Designing a minibinder for the KEOPS complex Pcc1-like subunit

An exposed strand edge offers backbone hydrogen bonds, while the helices beside it mix greasy side chains with charged ones. A binder for this site on the Pcc1-like subunit of the KEOPS complex, from Methanosarcinaceae, must suit both surfaces, covering nonpolar groups without cutting polar ones off from water or a partner.

Target sequence: MDSYSETIIETPDALKLYLSVKPELDRLVTDRSSIEMDVKDYQLIMRVTSDDLISMRSTLNTWYRLVKVASEMISLTSSN

Starting binder, 68 residues: MMRIYVYLWVDGKLKLAVVATIDDNGKVLSFEQKTFNEPDDPYEYEFRVVKPKGSEYPTPDFVVRRKQ

Predicted starting complex, target first:
């Protein structure tokens, strides 16, 4: 294992974020990196293992963008 | 309010690399890249703010560079 990262997103909406991005785990499969997700105690935890740091950066930026979009959608629907 | 902690495994150590805070509207309130002042650390960490094509909203981007 050449690279590993752990991102902890702390928010009251952690479960909603997880459920919003979870289906993408099946769609965004790559052979250079893997991602696992867990939710507990208002934390969405994303663990990425990658062959190199270029792949790590690419994977993190992709998933951070997905989480950003999910967060915006949750905010819009919660304002009702 | 969303608070984001990014840890990277570097040379057998899990190091806190980024701390960010994002408000309920998706706006980045703070973004802090942690600096490692170890002379033998092979990596530099850089936070950048980029404007992706087709977006009016600036997006933080995380860059890791190998020191050579």
């Amino acid at each position: 294992m050449d690279s590993y990262s752990e991102t902890i997103i702390e928010t009251p909406d952690a479960l909603k974020l997880y459920l919003s991005v979870k289906p993408e785990l099946d769609r965004l499969v790559t052979d250079r990196s893997s991602i696992e997700m867990d939710v507990k105690d208002y934390q969405l935890i994303m663990r990425v293992t990658s062959d190199d740091l270029i792949s790590m950066r690419s994977t993190l930026n992709t998933w951070y963008r997905l989480v950003k979009v999910a967060s915006e959608m949750i905010s819009l629907t919660s304002s009702n | 309010m969303m608070r984001i902690y990014v840890y990277l495994w570097v040379d057998g150590k899990l190091k806190l690399a980024v701390v960010a805070t994002i408000d309920d509207n998706g706006k980045v309130l703070s973004f802090e890249q942690k600096t490692f002042n170890e002379p033998d650390d092979p990596y530099e960490y850089e936070f950048r703010v980029v404007k992706p094509k087709g977006s009016e909203y600036p997006t933080p981007d995380f860059v890791v560079r190998r020191k050579q």

At the start, the binder's first strand pairs with the target strand from Y4 to E10, while its later strands and loops meet the target's helices. All structures and effects here are computed rather than measured, each effect coming from a comparison of predicted complexes. Each mutant is made from, and judged against, the best design so far, called the working design.

1. R3->N/D24->V in the binder is expected to leave affinity about the same. In the first strand, N3 keeps the backbone pairing with target E10 and adds a hydrogen bond to it, while loop residue 24 loses its bond to target S75. The edits may offset each other or both matter little; neither is kept.

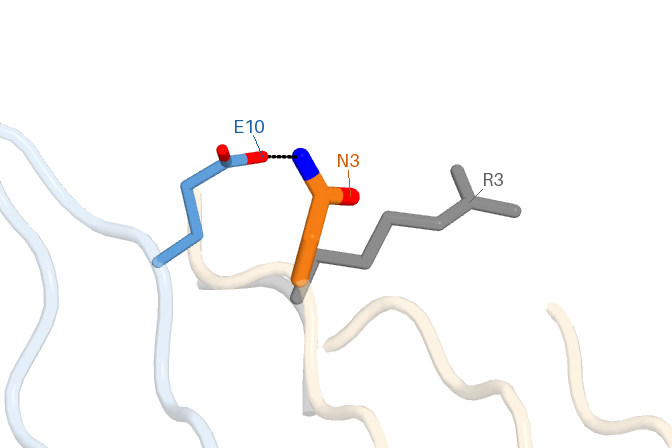
R3->N beside target E10, with the old side chain in gray, the new one in orange and the target in blue. The close-ups each come from a single predicted structure, whose polar contacts are dashed; some don't hold up in repeat predictions, and the text doesn't count them.

2. The predicted outcome of R3->A is essentially no change. Alanine still pairs with target E10 through the backbone, suggesting that the long, charged side chain adds little. R3 stays.

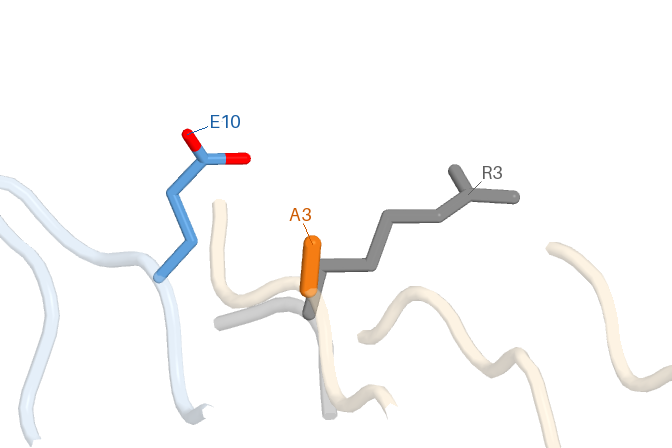
R3->A beside target E10.

3. With W9->L, binding holds steady, per the model. Like tryptophan, leucine at this first-strand position pairs with target Y4 and rests against it, so a smaller hydrophobic group appears sufficient. W9 stays.

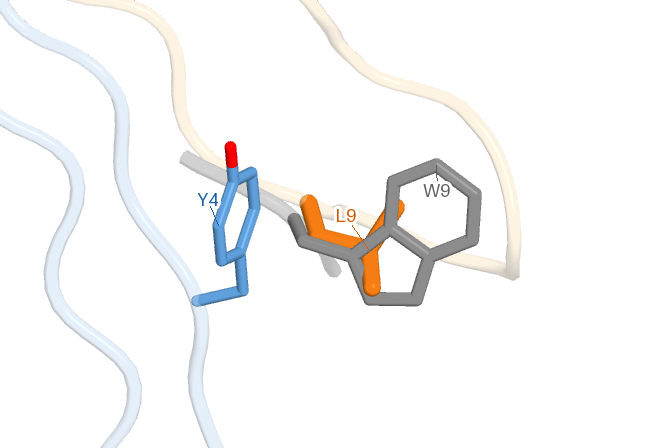
W9->L beside target Y4.

4. Against the working design, Y5->D ranks lower for predicted binding. Strand pairing with target I8 survives, but side-chain packing on it is lost, and binder Y57 and V64 lose their contacts with target K68 and L53. A short, charged aspartate is probably a poor cover for isoleucine. Y5 stays.

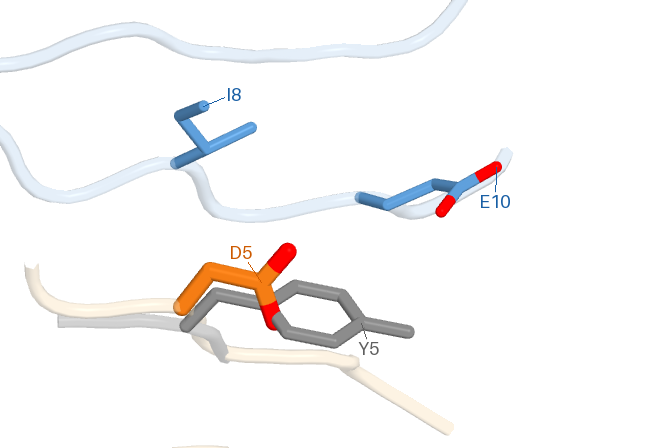
Y5->D with target I8 and E10.

5. Next to the working design, the Y7->R mutant is predicted to bind far better. Arginine keeps the backbone pairing with target E6 but gives up packing on target I8. Further along, binder L8 meets target M56, and binder D11 touches target M1 and pairs with target D2, although binder L14 leaves target Y4. The longer pairing may explain the gain. A positive charge near E6 could also help, though no salt bridge appears. R7 is carried forward.

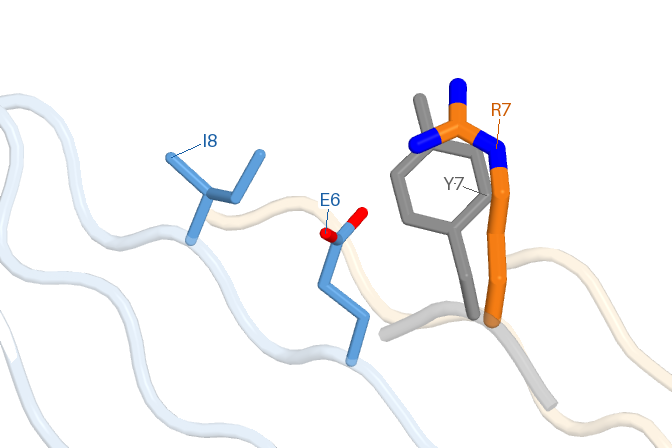
Y7->R with target E6 and I8.

6. P52->E is expected to raise affinity. The loop proline has no steady partner, whereas glutamate forms a salt bridge with K68 on a target helix. Nearby, binder S55 bonds to target E72, binder Y57 meets target S71, and binder T59 trades packing on K68 for a hydrogen bond. Charge pairing plausibly helps seat the whole loop. E52 is kept.

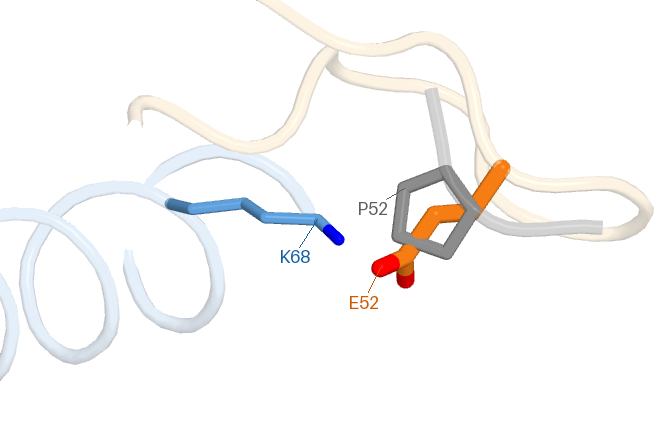
P52->E beside target K68.

7. The computed outcome of R3->Y is no real change. Pairing with target E10 persists, and a new contact between binder V6 and target T7 brings no evident benefit. Position 3 again seems to work through its backbone, and R3 stays.

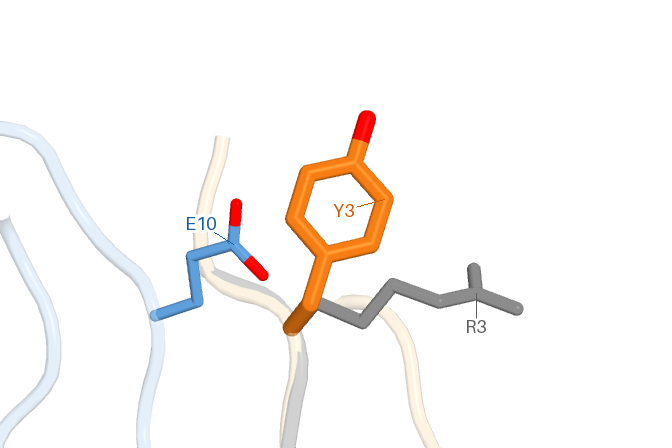
R3->Y beside target E10.

8. With E56->K, modelled binding rises. The loop glutamate only grazes target E72 and S75. Lysine makes a backbone hydrogen bond to E72 and both bonds to and lies against S75, while binder S55 lets go of E72. Removing a negative charge near E72 may let the loop settle closer. K56 joins the working design.

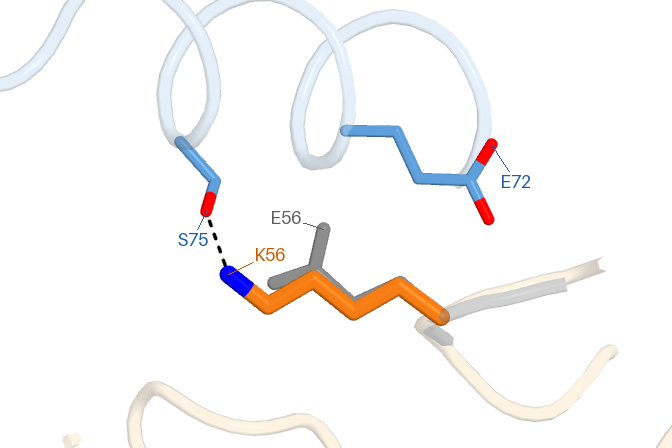
E56->K with target E72 and S75.

9. Compared with the working design, Y57->A ranks lower for predicted binding. This loop tyrosine lies across target S71, E72 and S75, with a backbone hydrogen bond to E72. Alanine touches target K68 and E72 but lacks that bond, and binder K56 loses its hold on S75. Binder S55 regains its bond to E72, apparently too little to replace the ring. Y57 stays.

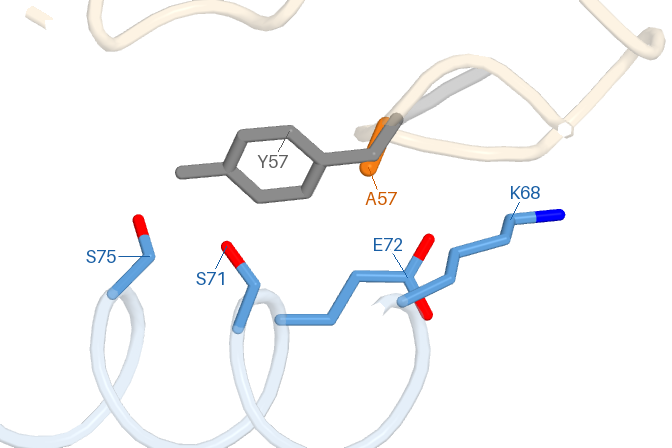
Y57->A with target K68, S71, E72 and S75.

10. The Y57->T mutant is predicted to bind worse than the working design. Threonine touches and hydrogen-bonds to target E72 but no longer covers target S71 or S75, and binder K56 loses its backbone bond to E72. Both smaller replacements suggest that the ring's breadth matters, and Y57 is retained.

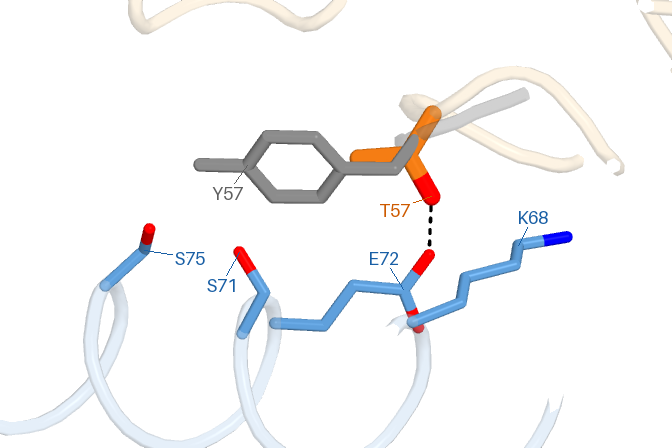
Y57->T with target K68, S71, E72 and S75.

11. Y5->F/K56->L is expected to lower affinity. Phenylalanine preserves both pairing and packing with target I8. Leucine remains on target E72 but loses target S75, and binder E52 and T59 lose their polar links to target K68. The contacts point toward the loop edit, but neither edit is tested alone. Both are dropped.

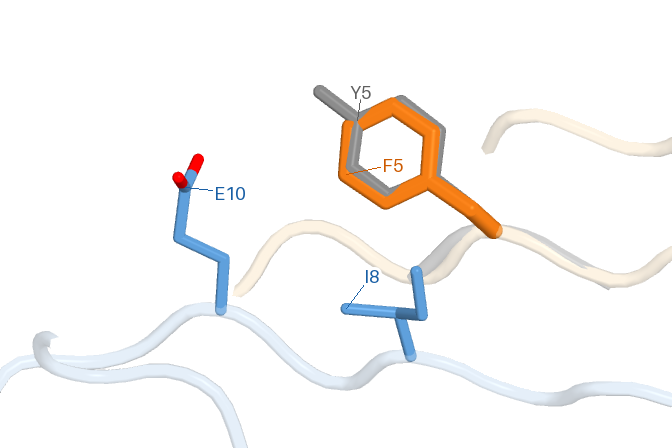
Y5->F with target I8 and E10.

12. The predicted outcome of S55->T is little change. Threonine keeps this loop position's hydrogen bond to target K68 and adds packing there, while binder K56 loses packing on target S75 and binder D61 loses a salt bridge to target R57. Gains and losses may balance. S55 stays.

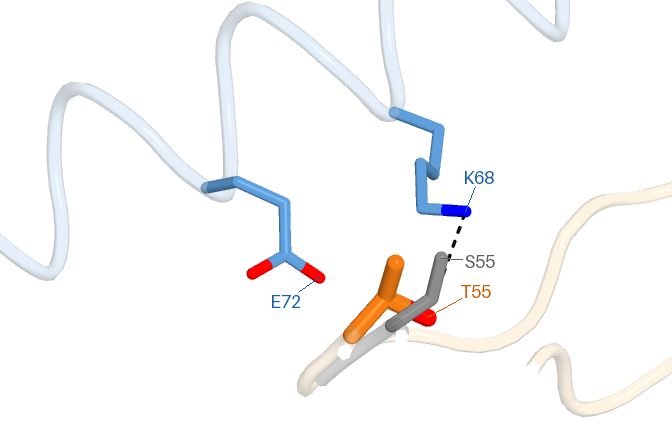
S55->T with target K68 and E72.

13. With F47->N, binding drops, per the model. Phenylalanine in the fourth strand rests against Y64 on a target helix, which asparagine hardly reaches. A small polar amide probably cannot replace the contact between rings. F47 stays.

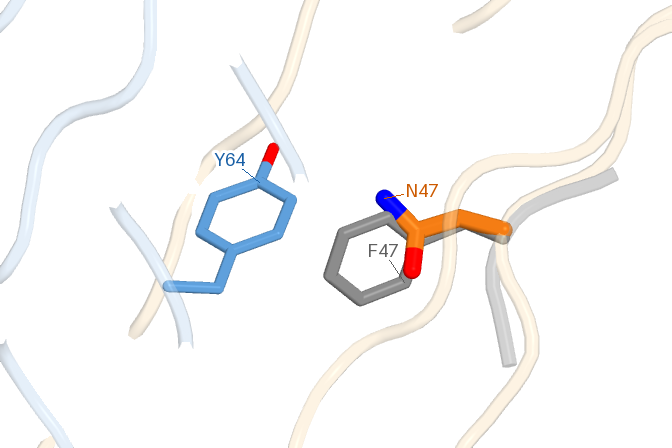
F47->N beside target Y64.

14. Against the working design, V49->L/F62->L ranks higher for predicted binding. Position 49, in the fourth strand, has no lasting target contact before or after. In the fifth strand, L62 keeps the backbone bonds to target R57 and N61 and the packing on R57, but leaves target L60. Binder V10 and P42 gain contact with target M1; meanwhile binder D11 nears the like-charged target D2, and binder T59 and D61 lose polar links to target K68 and R57. These mixed changes do not clearly explain the gain, and neither edit can take sole credit. Both are kept.

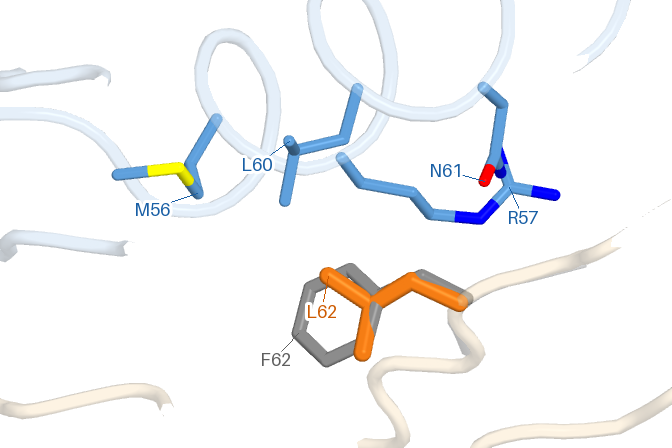
F62->L with target M56, R57, L60 and N61.

15. Next to the working design, the L62->E mutant is predicted to bind worse. Its backbone bonds remain, but packing shifts from target R57 to L60. Binder V10, P42 and Y43 all lose target M1, while binder R7 and T59 gain hydrogen bonds to target S5 and K68. A charge against the greasy target L60 may unsettle the fit. L62 stays.

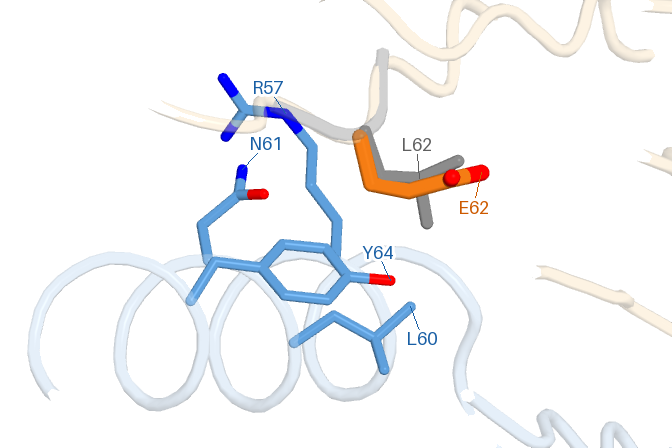
L62->E with target R57, L60, N61 and Y64.

16. P60->G is expected to leave affinity intact. This fifth-strand position largely loses touch with target Y64, and binder K56 and V64 lose packing on target E72 and R57. Binder T59 may compensate, bonding to the backbone of target Y64 and R65 and leaning on target K68. P60 stays.

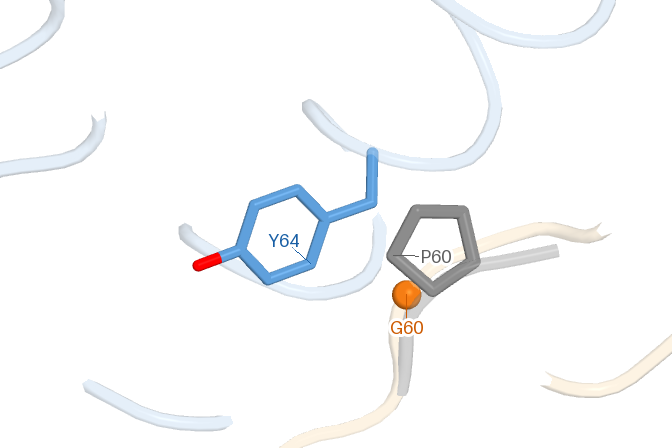
P60->G beside target Y64.

17. The computed outcome of V6->H/D61->N is no appreciable change. Where the first-strand valine merely brushes the target, histidine hydrogen-bonds to target T7 and Y64. In the fifth strand, binder residue 61 loses its bond to target N61, and binder L62 loses packing on target R57. The effects may cancel, and neither edit is kept.

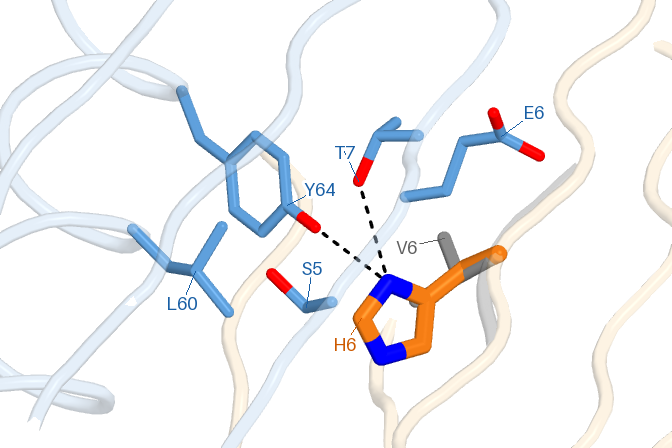
V6->H with target S5, E6, T7, L60 and Y64.

The best design overall is mutant 14, which carries Y7->R/V49->L/P52->E/E56->K/F62->L. It is predicted to bind far better than the start, and its interface is modelled with confidence.

Final sequence: MMRIYVRLWVDGKLKLAVVATIDDNGKVLSFEQKTFNEPDDPYEYEFRLVKEKGSKYPTPDLVVRRKQ

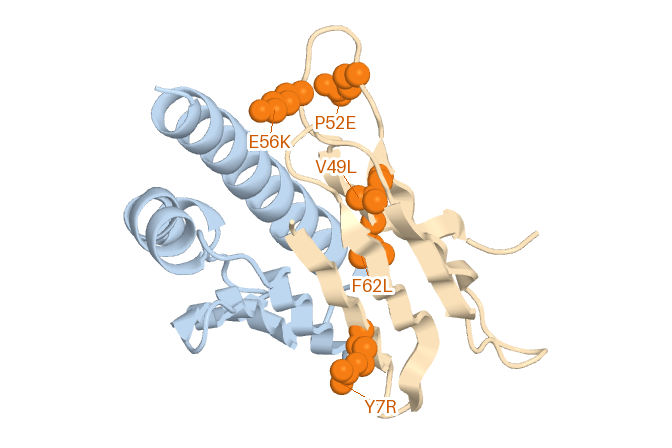
The final complex, with the target in pale blue, the binder in pale orange and side chains that differ from the start as orange spheres.

Along the target's strand, the predictions favor extended backbone pairing from binder positions 3, 5, 7, 9 and 11. Arginine in place of tyrosine at 7 gives the standout predicted gain. Position 5 appears to want a ring over target I8, position 9 accepts tryptophan or leucine, and position 3 tolerates varied side chains.

Against the helices, the predictions favor aromatic binder residues at 47, on target Y64, and at 57, across target S71, E72 and S75. They also favor complementary loop charges: lysine at 56 near target E72, and glutamate at 52, although its salt bridge to target K68 does not persist in the final model. Leucines at binder positions 49 and 62 are favored as a pair. The changes to avoid are aspartate at 5, asparagine at 47, glutamate at 62, small residues at 57 and, less certainly, leucine at 56.